Biochemist: The target is a DDE-type integrase/transposase/recombinase from Corynebacterium, with this sequence: EVNELWQIDAFVYRLFDVPHTQVTIYQVVDDASRFDVGSQAFGTPENGTDARITLSGAIDAYGLPQEVLSDNGDAFATYHRGRLSQTERWLASLGVQSSAG

The starting minibinder is: MTYEDFRKDLEHQVDRVEEKTDDEYTKRRARTTKESALEEYVEIVKNSDDEDDNEKKIFPVLLEALALIARIARAAQ

The two are predicted to dock like this:
Amino acid sequence: EVNELWQIDAFVYRLFDVPHTQVTIYQVVDDASRFDVGSQAFGTPENGTDARITLSGAIDAYGLPQEVLSDNGDAFATYHRGRLSQTERWLASLGVQSSAG
Amino acid sequence: MTYEDFRKDLEHQVDRVEEKTDDEYTKRRARTTKESALEEYVEIVKNSDDEDDNEKKIFPVLLEALALIARIARAAQ
Repeated sequence: EVNELWQIDAFVYRLFDVPHTQVTIYQVVDDASRFDVGSQAFGTPENGTDARITLSGAIDAYGLPQEVLSDNGDAFATYHRGRLSQTERWLASLGVQSSAG
Repeated sequence: MTYEDFRKDLEHQVDRVEEKTDDEYTKRRARTTKESALEEYVEIVKNSDDEDDNEKKIFPVLLEALALIARIARAAQ
């Protein structure tokens, strides 16, 4: 159902500039409708802060989902030393479930 | 960031869209996104000689265009 499950993916692109600056692009998709509810690009390696910014923008535009599914990328690492990631804790504070595929 | 590097990054992403779809509307959306970003680059540089300040304005333009082209590519799938 719409706004039930969102999936967030991150992918990397390196620019043609001299240092080949890394750009990470996050895309958030509603699983049921396949609609892109948010996409943003950042000039940083994959990280949780930029993923949360992207998710926050999507939430502001479309409301809260029931659950967010991610891969096991650095922005969403579900497990470090038996603890939830900062992104998982933030989603939980909003009442949003998180899982890794 | 030079105009040439800015253009190459956008052209690379537009080329990827054009390789993955035959839909002319989708290809036009990608090309228009690139052209709009190139126009904005020119306006930024035309309005100021401050290279550091221009860079701060140019980089977000590139990022926004790359994200939008990626969104267009996803929709073509």

Structural biologist: Every structure and binding effect here is a computer prediction, not a measurement.

Biochemist: What do H12G and Q13F do together in the binder's first helix?

Structural biologist: Computed binding goes up, and this candidate becomes the baseline. Both original residues lean on target Y13. Glycine gives up that contact, but phenylalanine reaches target F11, Y13 and I25. An aromatic ring plausibly suits this hydrophobic strand surface, though neither mutation can take sole credit.

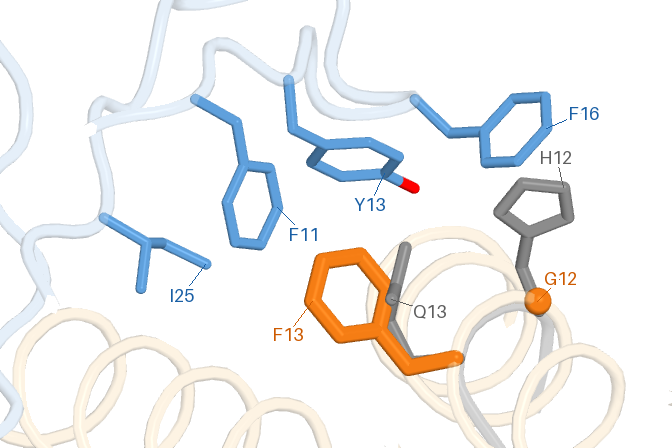
Binder Q13F and H12G, with old side chains in gray, new ones in orange, and target F11, Y13, F16 and I25 in blue. Dashes in these pictures mark polar contacts in a single prediction; the text follows the consensus of the predictions, so the two can differ.

Biochemist: What about F59A, in the third helix?

Structural biologist: It is far inferior by the score. The ring rests against target L15, T21 and G43, whereas alanine finds no lasting partner. Contacts also shift along the binder's first helix, so the cost may not be purely local.

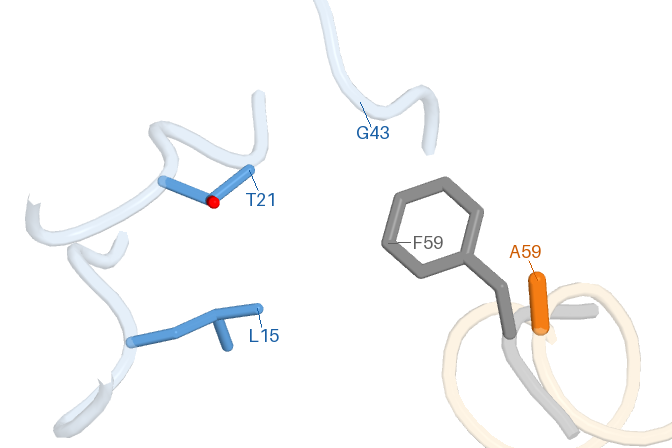
Binder F59A beside target L15, T21 and G43.

Biochemist: And F13Q together with R71M, in the third helix?

Structural biologist: Computed binding drops sharply, and no reliable bound arrangement emerges. The pair removes both the aromatic ring and arginine's salt bridge and hydrogen bond to target D36. Either loss could matter.

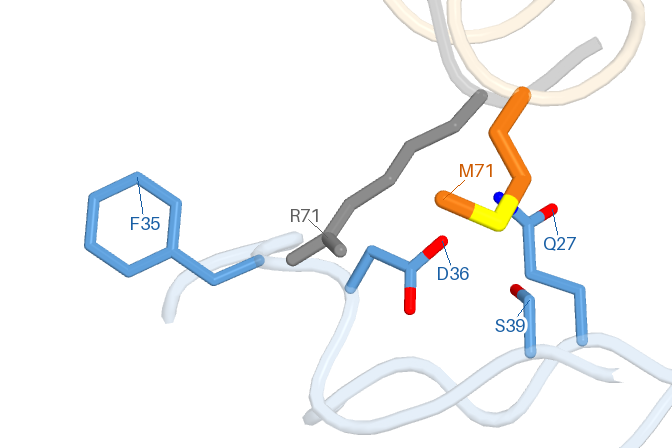
Binder R71M with target Q27, F35, D36 and S39.

Biochemist: How does F59Q fare?

Structural biologist: It is about level by the score, so the baseline keeps F59. Like alanine, glutamine loses the contacts with target L15, T21 and G43. Binder F13 gains a backbone hydrogen bond to target Y13, but the contacts don't clearly explain why glutamine is tolerated and alanine isn't.

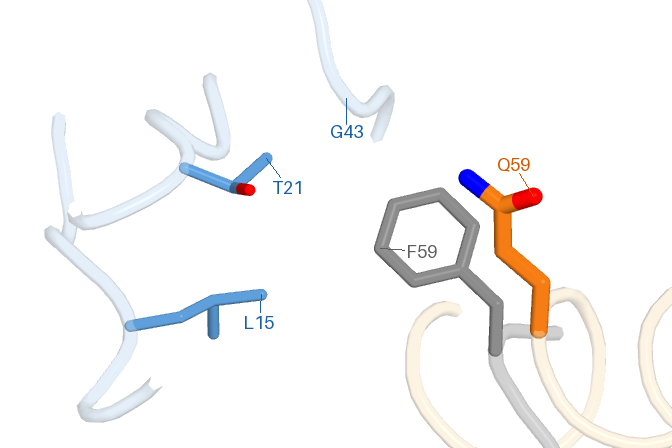
Binder F59Q near target L15, T21 and G43.

Biochemist: What happens with L63V and A70V, both in the third helix?

Structural biologist: This candidate is much inferior by the score and cannot be placed confidently. In the baseline, L63 sits against target V23, A41 and F42, while A70 touches target F11 and makes a backbone hydrogen bond to target Q27. Valine branches close to the backbone and might fit either site poorly.

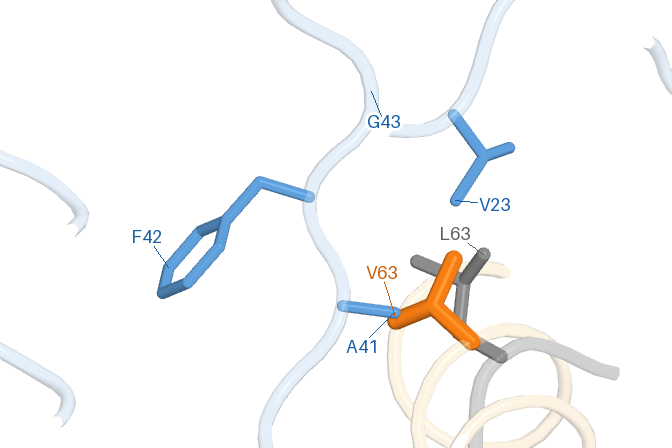
Binder L63V with target V23, A41, F42 and G43.

Biochemist: And L62P, in the same helix?

Structural biologist: Computed binding falls steeply, leaving no trustworthy complex. Leucine contacts target L15. Proline probably sacrifices that packing and distorts the helix, since it lacks a backbone amide hydrogen.

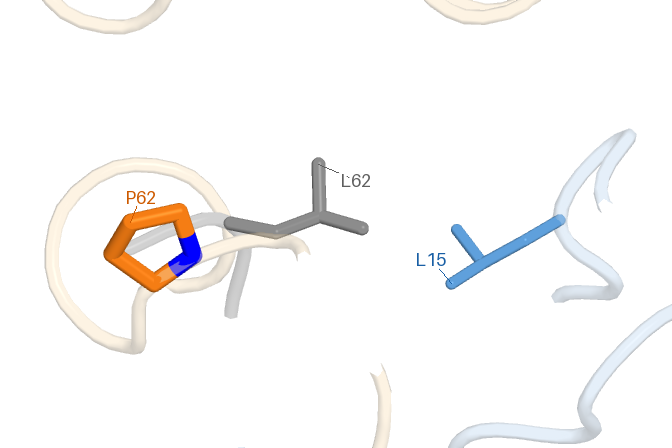
Binder L62P next to target L15.

Biochemist: What does F13R do?

Structural biologist: By the score it is far inferior, with no dependable binding geometry. A charged side chain replaces the ring lying across target F11, Y13 and I25, and the result suggests that this patch prefers a hydrophobic partner.

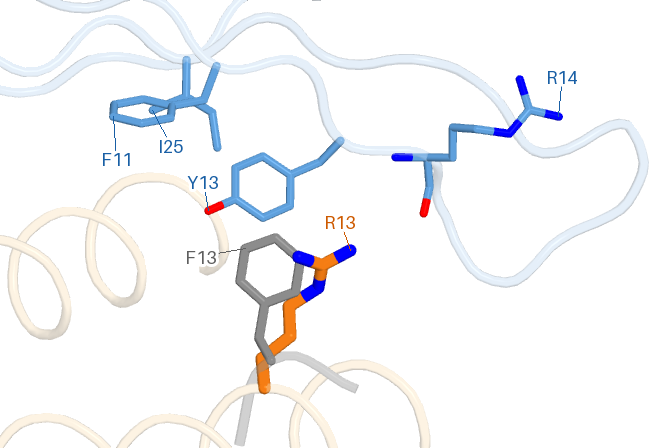
Binder F13R with target F11, Y13, R14 and I25.

Biochemist: How about F13M with R16E, a turn along the helix?

Structural biologist: Computed binding goes down a long way. Methionine keeps target Y13 but loses F11 and I25, and glutamate loses arginine's glancing touch on target F11. Poorer coverage of the patch may be responsible, but the charge reversal could contribute.

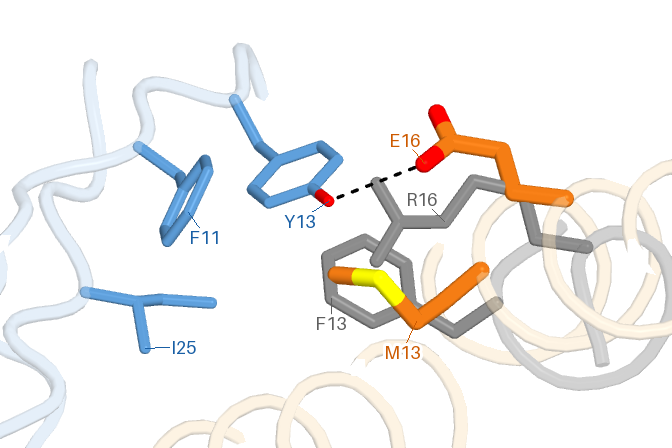
Binder F13M and R16E near target F11, Y13 and I25.

Biochemist: What comes of A70Q?

Structural biologist: Computed binding is essentially unchanged, and alanine stays. Glutamine keeps target F11 and adds I25, but the backbone hydrogen bond to target Q27 disappears, as does binder R71's bond to the backbone of target D36. The gains and losses may cancel.

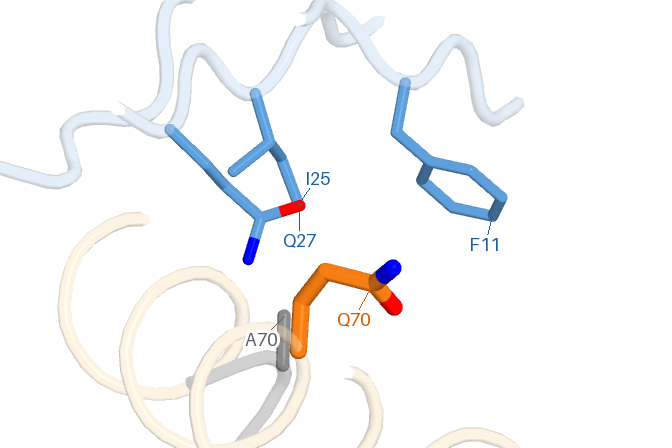
Binder A70Q beside target F11, I25 and Q27.

Biochemist: And L63V alone?

Structural biologist: It is far inferior by the score, with no convincing placement even without A70V. Valine is still hydrophobic, so leucine's reach or shape is probably what suits target V23, A41 and F42.

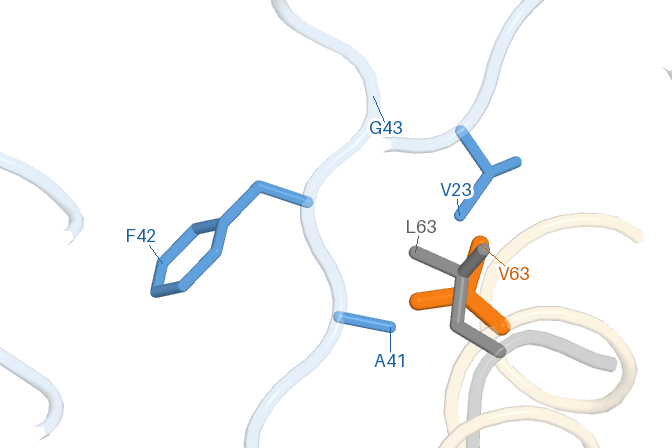
Binder L63V facing target V23, A41, F42 and G43.

Biochemist: What about A75M, near the end of the third helix?

Structural biologist: That candidate is superior by the score and becomes the baseline. Alanine has no stable contact, while methionine reaches target F35 and D36. Its long, flexible side chain seems to extend the interface onto this loop.

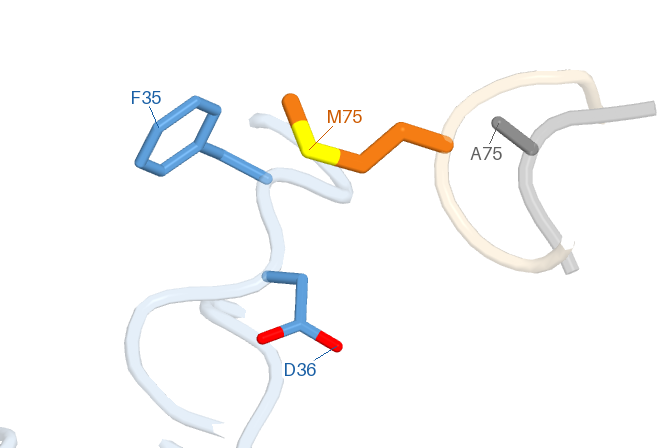
Binder A75M with target F35 and D36.

Biochemist: In the binder's first helix, what does D9F do?

Structural biologist: It sends computed binding sharply down. Aspartate nestles against target Y13, L15 and F16, hydrogen bonding to Y13 and the backbone of F16. Phenylalanine adds packing with target V18, T21 and V23 but loses the F16 bond, while binder L62 leaves target L15. The extra hydrophobic contact apparently cannot compensate.

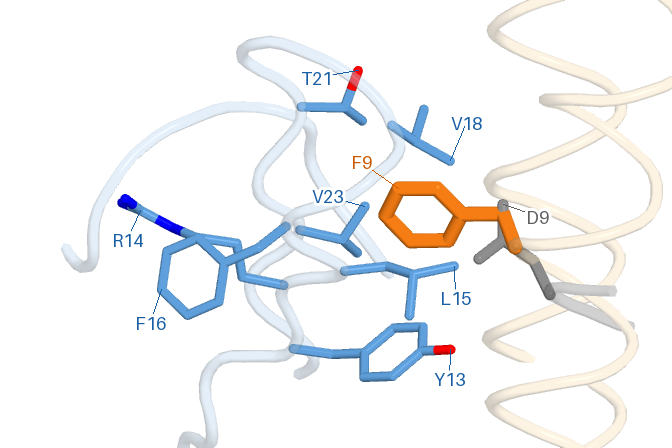
Binder D9F among target Y13, L15, F16, V18, T21 and V23.

Biochemist: And D9I at the same position?

Structural biologist: It too is much inferior by the score. Isoleucine retains only target L15, and binder L62 and L66 lose their contacts with target L15 and Y13, respectively. Both nonpolar replacements lack the bond to the target's F16 backbone, a plausible shared cause.

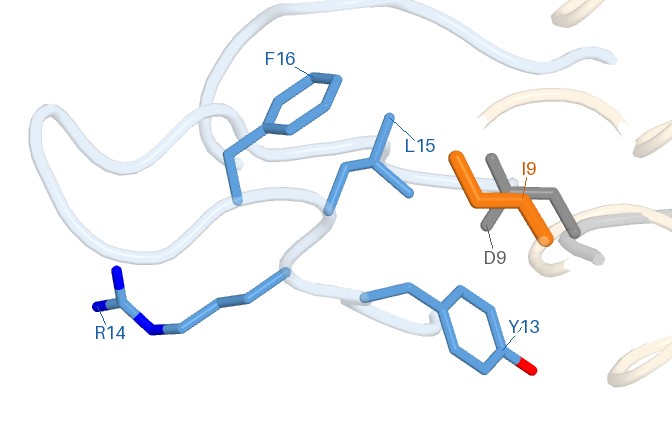
Binder D9I with target Y13, R14, L15 and F16.

Biochemist: How do F13I and F59H fare together?

Structural biologist: Computed binding goes down heavily. Isoleucine stays on target Y13 but loses I25, and histidine holds none of phenylalanine's contacts with target L15, T21 and G43. Their separate effects are unresolved.

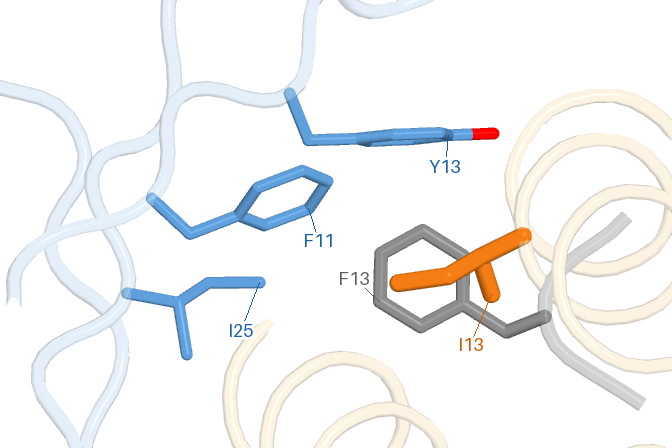
Binder F13I beside target F11, Y13 and I25.

Biochemist: What about L63S?

Structural biologist: The candidate is far inferior by the score, and its position on the target is uncertain. Small, polar serine presumably cannot cover target V23, A41 and F42. As with valine, the inference is that leucine's nonpolar reach matters.

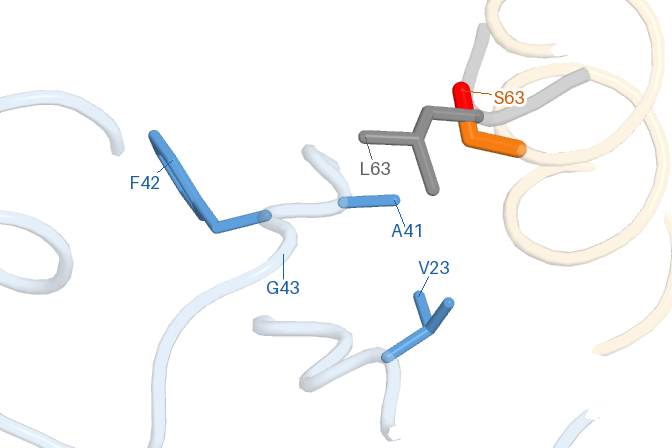
Binder L63S near target V23, A41, F42 and G43.

Biochemist: And binder D9S?

Structural biologist: Computed binding rises, so serine joins the baseline. It preserves aspartate's contact with target L15 and hydrogen bond to the F16 backbone, and makes a backbone hydrogen bond with target Y13. Binder M1 also meets target D17. A small polar group seems to suit this loop, and removing a negative charge near target D17 may help.

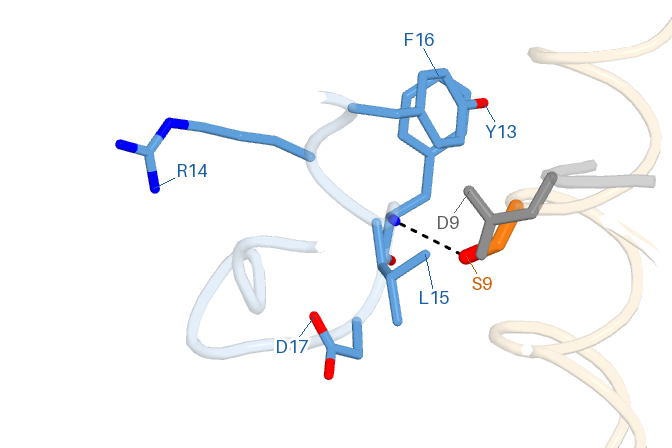
Binder D9S with target Y13, R14, L15, F16 and D17.

Biochemist: What does A67L do in the third helix?

Structural biologist: It is inferior by the score. Leucine keeps alanine's contact with target Q40 and adds S39. However, binder F13 loses target I25, and binder R71 loses its packing and hydrogen bond with target D36. The added bulk may nudge the binder out of position.

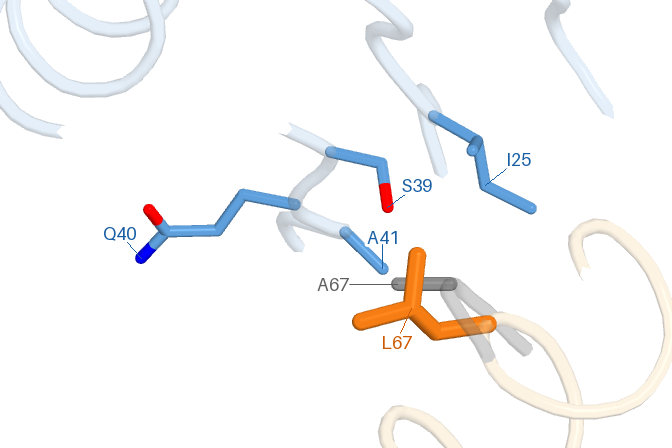
Binder A67L beside target I25, S39, Q40 and A41.

Biochemist: Which candidate is best overall?

Structural biologist: The one carrying D9S, H12G, Q13F and A75M is far superior to the start by the score, with a confidently predicted interface. Its sequence is: MTYEDFRKSLEGFVDRVEEKTDDEYTKRRARTTKESALEEYVEIVKNSDDEDDNEKKIFPVLLEALALIARIARMAQ

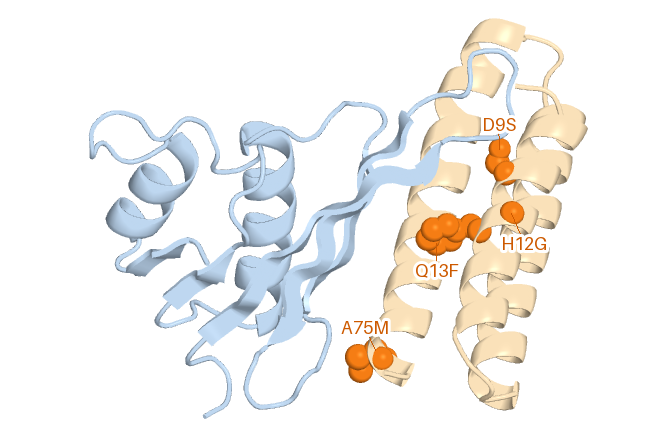
The final complex, with the target in pale blue, the binder in pale orange and side chains that differ from the start as orange spheres.

Biochemist: So what does this target want from a binder?

Structural biologist: The predictions favor hydrophobic packing on its strands, with phenylalanine at binder position 13 against target F11, Y13 and I25, and leucine at 63 against target V23, A41 and F42. At the loops, they favor a small polar residue at binder position 9 that bonds to the target's F16 backbone, and methionine at 75 reaching target F35 and D36. Binder R71 and R74 keep salt bridges to target D36 and D9, respectively, though neither is tested alone.

Glutamine is tolerated at binder positions 59 and 70, without predicted gain. The predictions argue against large nonpolar residues at 9, arginine at 13, alanine at 59, proline at 62, shorter side chains at 63 and leucine's bulk at 67.